The site on this ABM domain-containing protein poses a mixed chemical problem: its helical surface carries glutamates and lysines beside a nonpolar stretch of phenylalanine, methionine and proline that runs into a loop. A binder, here a nanobody, has to accommodate both charges as well as the greasy surface.

Target sequence: MYARITHVKMTDVKAAVERINENKHLMTEMTGWISSRIVQVSDDEAMGIGFFQTKEDYEASEEQFGKIMGVMKDFMAGPPDVKSGNVLFHHEA

Starting nanobody: QVQLQESGGGLVQPGGSLRLSCAASGTFFKYFGMGWYRQAPGKERELVASIGSDGSTRYAESVEGRFTISRDNVKNTLYLQMNSLKPEDTAMYYCRDFFGDSWGQGTQVTVSS

All structures here are predicted, and the outcomes are computed from their interfaces rather than measured. Numbering is sequential along each chain, not by an antibody scheme.

At the start, the binder's Phe28, Tyr31 and Phe32 in CDR1 and Phe99 in CDR3 cover the nonpolar stretch, while CDR2 and the CDR3 residues Arg96 and Phe98 face the glutamates. Every substitution is in the binder, and each mutant is made from, and compared with, the best design so far.

## Mutant 1

Q: What comes of changing Phe98 to Tyr and Gly100 to Glu in CDR3?

A: The pair is predicted to be helpful and is kept. Glu100 forms a salt bridge with target Lys73, where glycine has no steady contact. Tyr98 rests on target Glu63 and Gly66, giving up phenylalanine's Glu62 contact and backbone hydrogen bond to Lys67. The new charge pair may explain the gain, though neither substitution is tested alone.

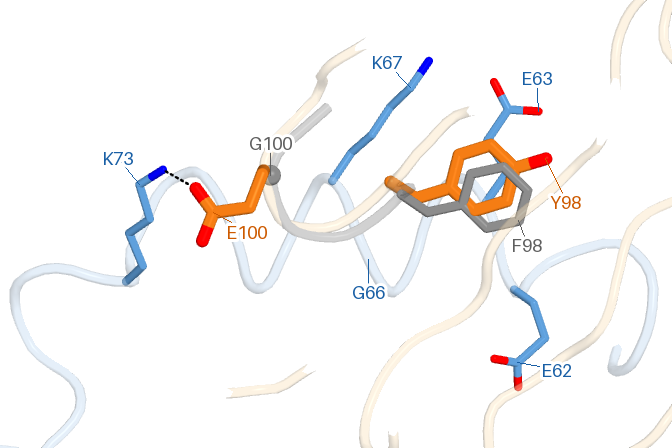
Phe98 to Tyr and Gly100 to Glu near target Glu63, Gly66 and Lys73, with old side chains gray, new ones orange and target residues blue. Each close-up shows one of several predicted models, with close polar atoms joined by dashes; the text goes by what most predictions agree on, which may be fewer bonds.

## Mutant 2

Q: How does the design respond to Phe32 to Val in CDR1 with Arg96 to Pro in CDR3?

A: This is predicted to be severely damaging, and the binder can no longer be placed reliably. Beforehand, Phe32 lies against target Phe65, Met69 and Pro80, and Arg96 pairs with target Glu63. Valine may be too short, or proline may distort the loop.

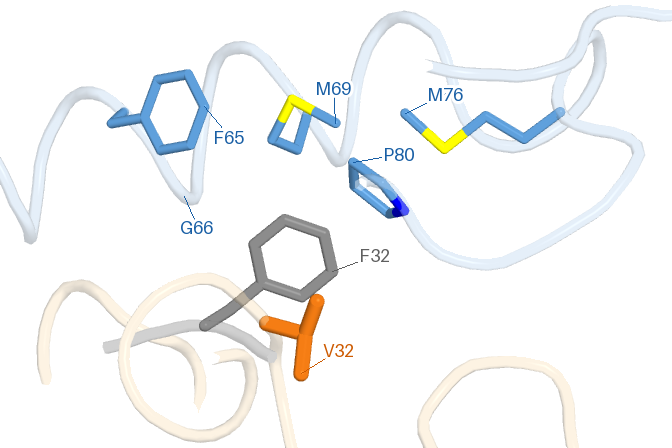
Phe32 to Val beside target Phe65, Met69 and Pro80.

## Mutant 3

Q: What does one added methyl group, Gly33 to Ala in CDR1, do?

A: It is predicted to be highly advantageous and carries forward. Glycine only grazes target Glu62, whereas alanine nestles against Glu62 and Glu63, probably filling a small gap. Target Glu63 also changes partners, gaining a hydrogen bond from binder Ser50 while losing its bonds to binder Tyr37 and Arg96.

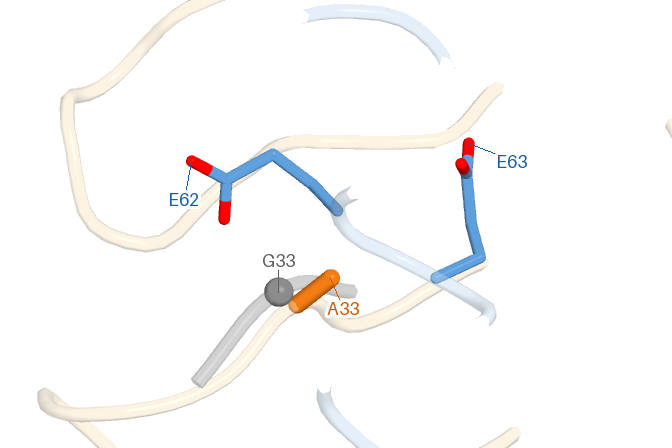
Gly33 to Ala beside target Glu62 and Glu63.

## Mutant 4

Q: What follows from Tyr31 to Phe in CDR1 plus Tyr98 to Gly in CDR3?

A: The combination is predicted to be very harmful. Phe31 still meets target Pro79 and Pro80, but Gly98 loses nearly all of tyrosine's packing on target Glu63, Gly66 and Lys67. Binder Ser50 and Arg58 also lose their bonds to that glutamate. The missing ring at 98 seems the likelier cause.

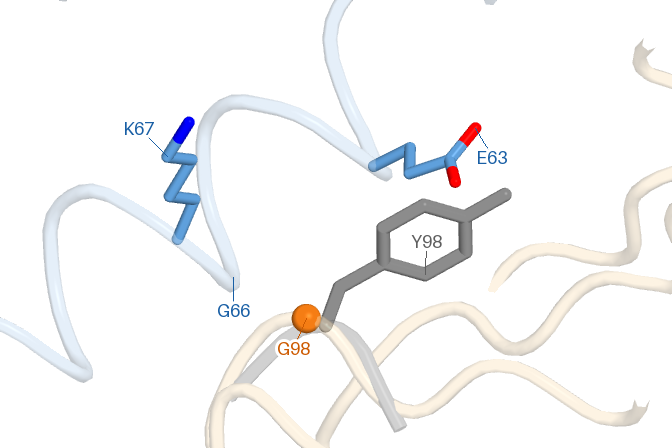
Tyr98 to Gly near target Glu63, Gly66 and Lys67.

## Mutant 5

Q: Does Arg58 to Lys in CDR2 make a difference?

A: It is predicted to be harmless, with no real gain, so Arg58 stays. Both residues hydrogen-bond to the backbone of target Ala60 and form a salt bridge with target Glu63, suggesting that either long, positive side chain serves.

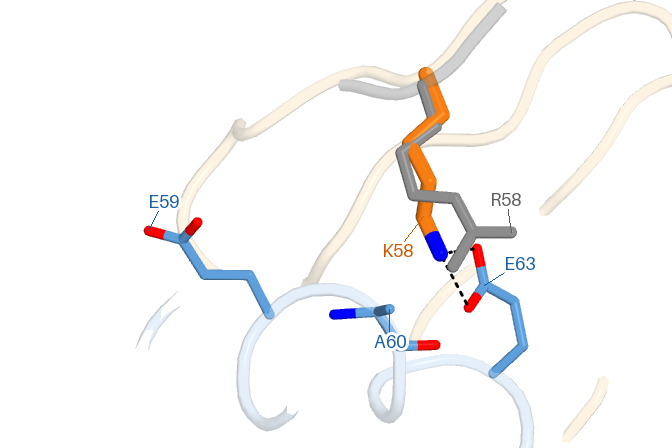
Arg58 to Lys near target Glu59, Ala60 and Glu63.

## Mutant 6

Q: How do Ser53 to Ala and Asp54 to Ser fare in CDR2?

A: Together they are predicted to be helpful, and both are adopted. Asp54 holds a negative charge near target Glu62; Ser54 instead hydrogen-bonds to it through side chain and backbone, and Ala53 adds a backbone bond. Trading repulsion for hydrogen bonds plausibly explains the gain.

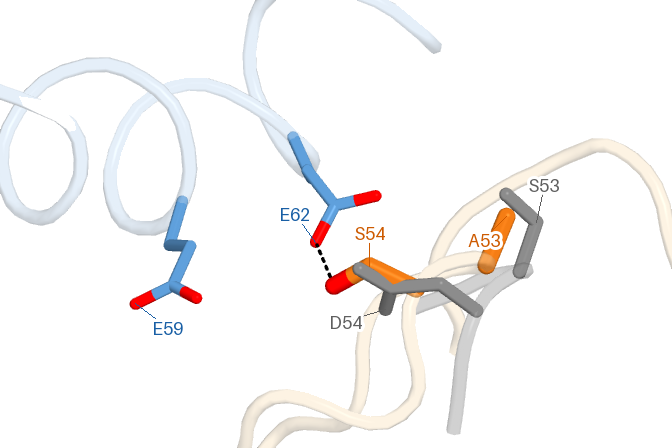
Ser53 to Ala and Asp54 to Ser near target Glu59 and Glu62.

## Mutant 7

Q: What is the effect of Phe28 to Ile and Tyr31 to Phe in CDR1, with Tyr98 to Phe in CDR3?

A: The trio is predicted to be damaging. Ile28 reaches target Pro79 but no longer Gly78. Both new phenylalanines retain their packing, and Phe98 adds a backbone hydrogen bond with target Lys67. Reduced coverage of the target loop may matter, but so may the missing hydroxyls.

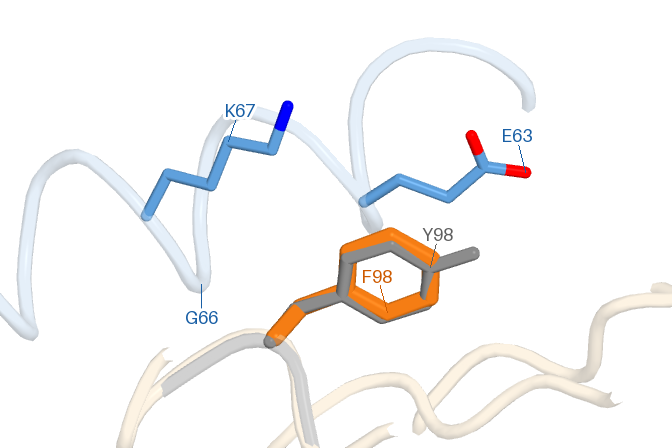
Tyr98 to Phe beside target Glu63, Gly66 and Lys67.

## Mutant 8

Q: What happens with Gly52 to His in CDR2?

A: Histidine is predicted to be very harmful. It packs against and hydrogen-bonds to target Glu62, which glycine scarcely reaches, yet binder Ala33 loses that glutamate and binder Ser56 loses target Glu59. The ring probably crowds its neighbors, costing more than its own contacts return.

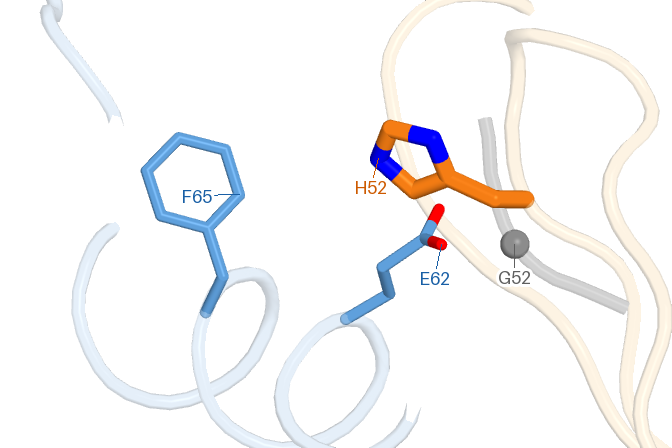
Gly52 to His beside target Glu62 and Phe65.

## Mutant 9

Q: How do Phe28 to Trp and Lys30 to Glu in CDR1 combine with Thr57 to Ala in CDR2?

A: The set is predicted to be advantageous, and all three are retained. Trp28 covers target Met76 as well as Gly78 and Pro79. Positions 30 and 57 make no lasting contact before or after, so the broader ring is the likeliest contributor, though indirect effects remain possible.

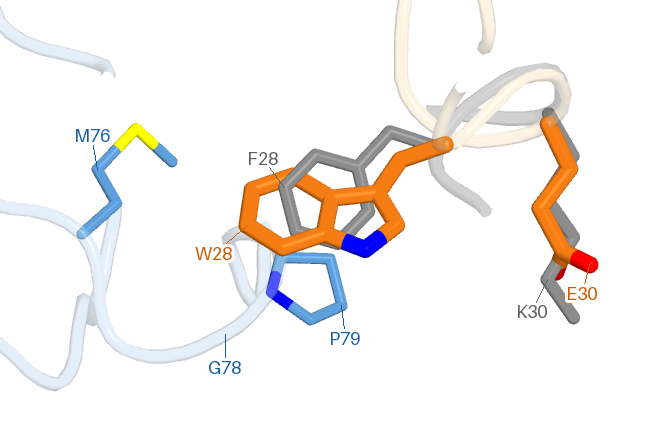
Phe28 to Trp and Lys30 to Glu, with target Met76, Gly78 and Pro79.

## Mutant 10

Q: What do Arg96 to Ser and Tyr98 to Val do in CDR3?

A: They are predicted to be severely damaging, leaving no trustworthy model of the complex. Serine removes a positive charge from near target Lys67, while valine removes the ring lying on target Glu63 and Lys67. Without dependable new contacts, the cause stays open.

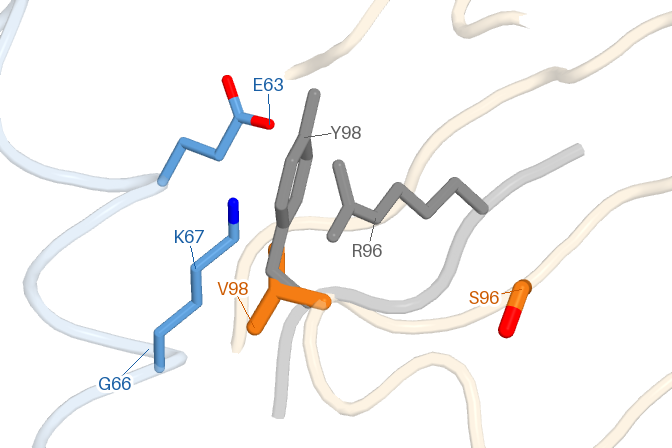
Arg96 to Ser and Tyr98 to Val, with target Glu63, Gly66 and Lys67.

## Mutant 11

Q: How does Phe32 to Leu in CDR1 turn out?

A: This single substitution is predicted to be very harmful. Leucine loses target Phe65 and Met69 and merely brushes Gly66 and Pro80, while binder Ala33 slips off target Glu63. Hydrophobicity alone appears insufficient: this patch seems to need the reach and flat face of a ring.

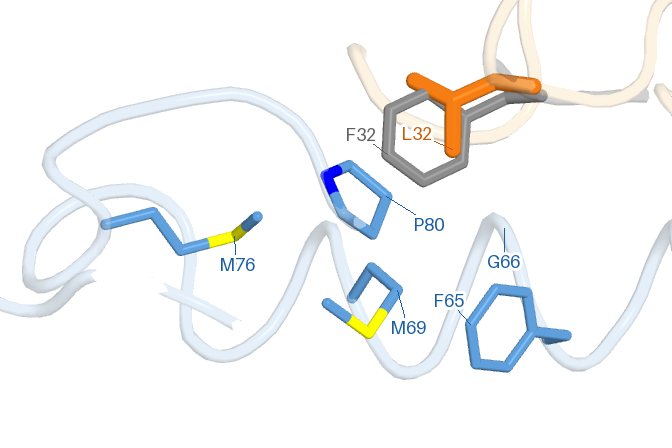
Phe32 to Leu among target Phe65, Gly66, Met69 and Pro80.

## Mutant 12

Q: What results from Phe32 to Ile, Arg58 to His and Tyr98 to Arg, one in each CDR?

A: The change is predicted to be highly damaging, and the binder's placement becomes uncertain. It removes the ring on target Phe65 and Met69, the arginine paired with target Glu63, and the ring on target Lys67. Given the leucine result, losing Phe32 could suffice.

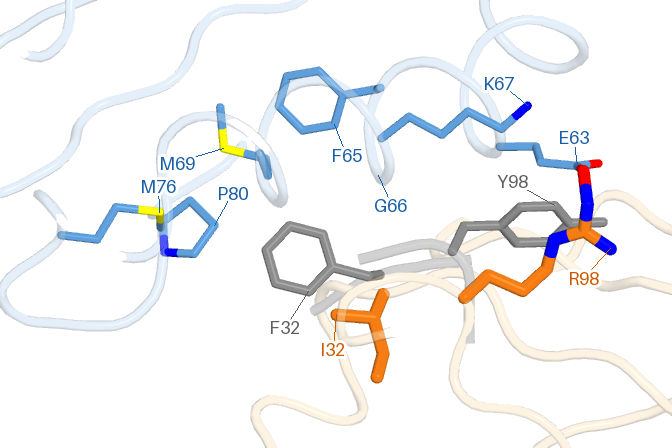
Phe32 to Ile and Tyr98 to Arg, with target Glu63, Phe65, Lys67 and Met69.

## Mutant 13

Q: What if Trp28 to Phe in CDR1 and Ala53 to Ser in CDR2 restore two starting residues?

A: Reverting is predicted to be harmful. Phe28 here touches the same target residues as tryptophan, but Ser53 loses the backbone hydrogen bond to target Glu62. Either that bond or the smaller ring could account for the decline.

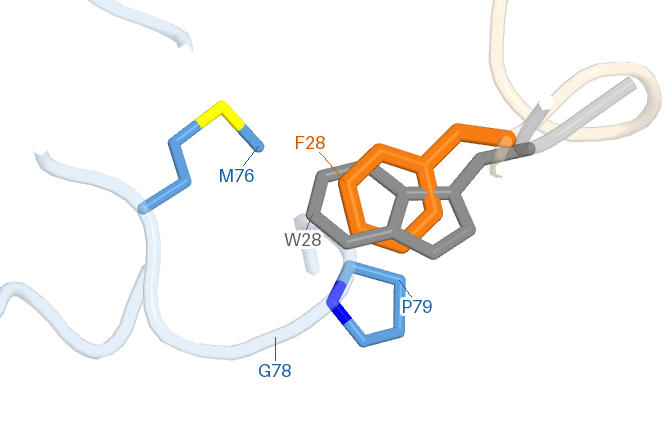
Trp28 to Phe beside target Met76, Gly78 and Pro79.

## Mutant 14

Q: How do two new charges, Ser50 to Arg in CDR2 and Tyr98 to Glu in CDR3, fare?

A: They are predicted to be damaging. Arg50 touches target Glu63 without a salt bridge, and serine's hydrogen bond is gone. Glu98 only skims target Glu63, Gly66 and Lys67. Placing opposite charges nearby evidently does not ensure that they pair.

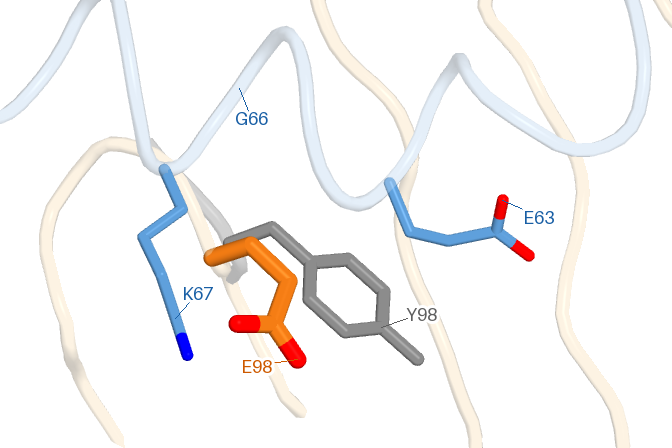
Tyr98 to Glu near target Glu63, Gly66 and Lys67.

## Mutant 15

Q: What does Tyr98 to Trp in CDR3 do alone?

A: Tryptophan is predicted to be tolerated but no better, so Tyr98 remains. It holds target Glu63 and loses Lys67, while binder Phe32 and Phe99 gain target Gly66. Another large aromatic residue can apparently do this job.

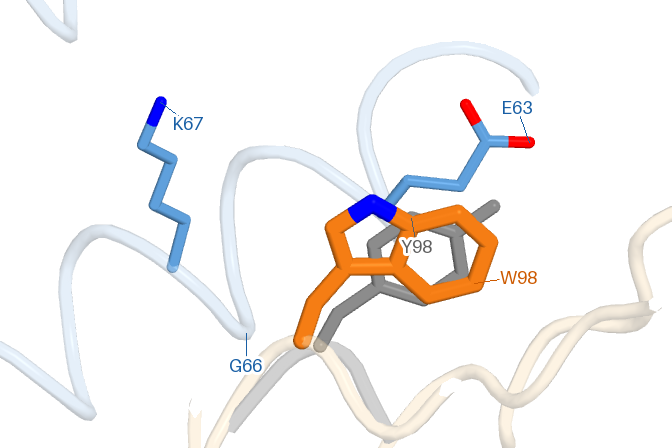
Tyr98 to Trp near target Glu63, Gly66 and Lys67.

## Mutant 16

Q: What is the outcome of Ala53 to Tyr in CDR2?

A: It is predicted to be harmless, leaving the design about level, and Ala53 stays. Tyrosine keeps the backbone bond to target Glu62, hydrogen-bonds to target Arg4 and Tyr58, and lies against target Glu62, Phe65 and Val82. The contacts do not explain why no gain follows.

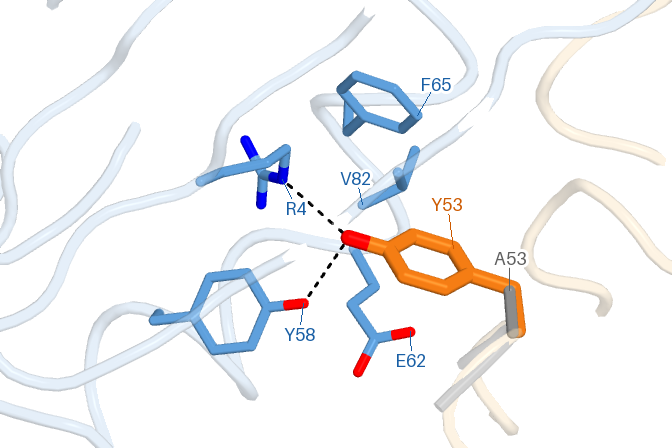
Ala53 to Tyr among target Arg4, Tyr58, Glu62, Phe65 and Val82.

## Mutant 17

Q: How does Trp28 to Leu in CDR1 fare alongside Tyr98 to Phe in CDR3?

A: The pair is predicted to be harmful. Leu28 retains target Pro79 but loses Met76 and Gly78, whereas Phe98 preserves tyrosine's contacts. As with isoleucine, poorer loop coverage is a reasonable suspect, although both mutants also carry Phe98.

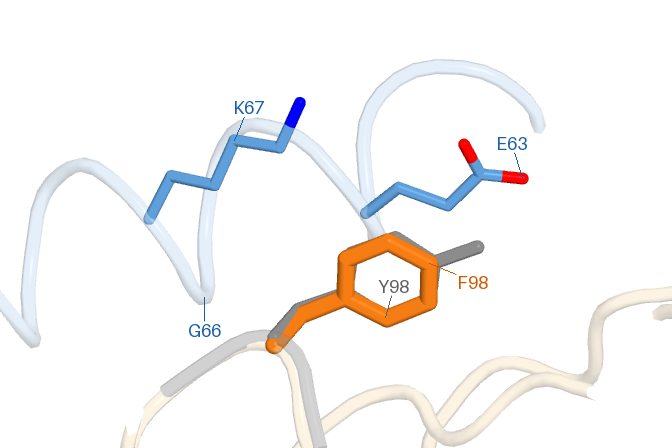
Tyr98 to Phe with target Glu63, Gly66 and Lys67.

## Mutant 18

Q: What comes of Tyr31 to Phe in CDR1 with Phe99 to Trp in CDR3?

A: This is predicted to be damaging. Phe31 still meets target Pro79 and Pro80, and Trp99 still meets target Met69, Gly70, Lys73 and Met76, so the contacts offer no clear reason. Every mutant containing Phe31 does worse, but none isolates it.

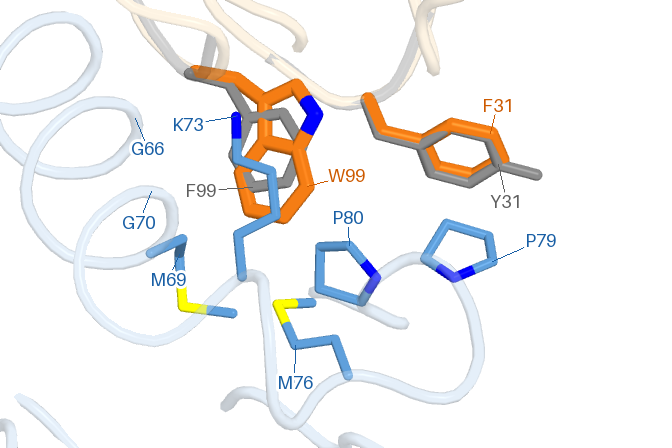
Tyr31 to Phe and Phe99 to Trp near target Met69, Lys73, Met76, Pro79 and Pro80.

## What the predictions favor

The best design overall is mutant 9, with a confidently modelled interface that is predicted to be far better than the starting one. It carries Phe28 to Trp, Lys30 to Glu, Gly33 to Ala, Ser53 to Ala, Asp54 to Ser, Thr57 to Ala, Phe98 to Tyr and Gly100 to Glu.

Final nanobody: QVQLQESGGGLVQPGGSLRLSCAASGTWFEYFAMGWYRQAPGKERELVASIGASGSARYAESVEGRFTISRDNVKNTLYLQMNSLKPEDTAMYYCRDYFEDSWGQGTQVTVSS

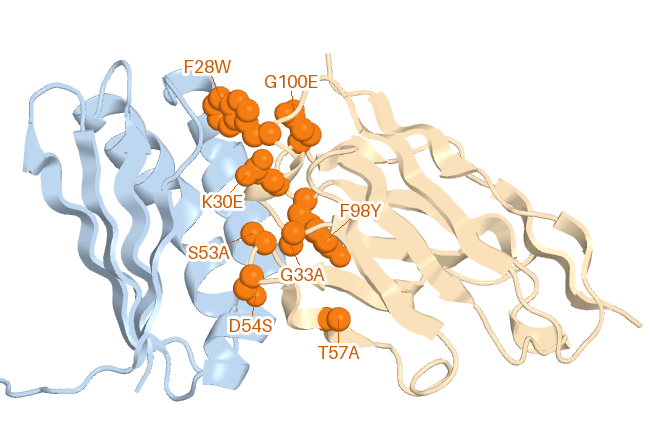
The final complex, with the target pale blue, the binder pale orange and side chains that differ from the start as orange spheres.

Over the target's nonpolar stretch, the predictions favor aromatic binder residues: Trp28, Tyr31, Phe99 and, on the clearest evidence, Phe32. Binder position 98 suits tyrosine or tryptophan against the helix.

Around target Glu62 and Glu63, they favor a close fit of small binder residues: Ala33 for packing, Gly52 for room, and Ser50, Ala53 and Ser54 for hydrogen bonds, though position 53 also accepts tyrosine. Salt bridges complete the interface, from binder arginine or lysine at 58 to target Glu63 and from binder Glu100 to target Lys73.

The predictions argue against aliphatic replacements for binder Phe32 and a bulky residue such as histidine at 52. Less firmly, because those substitutions come in combinations, they disfavor losing the ring at 28 or 98 and keeping a negative charge at 54.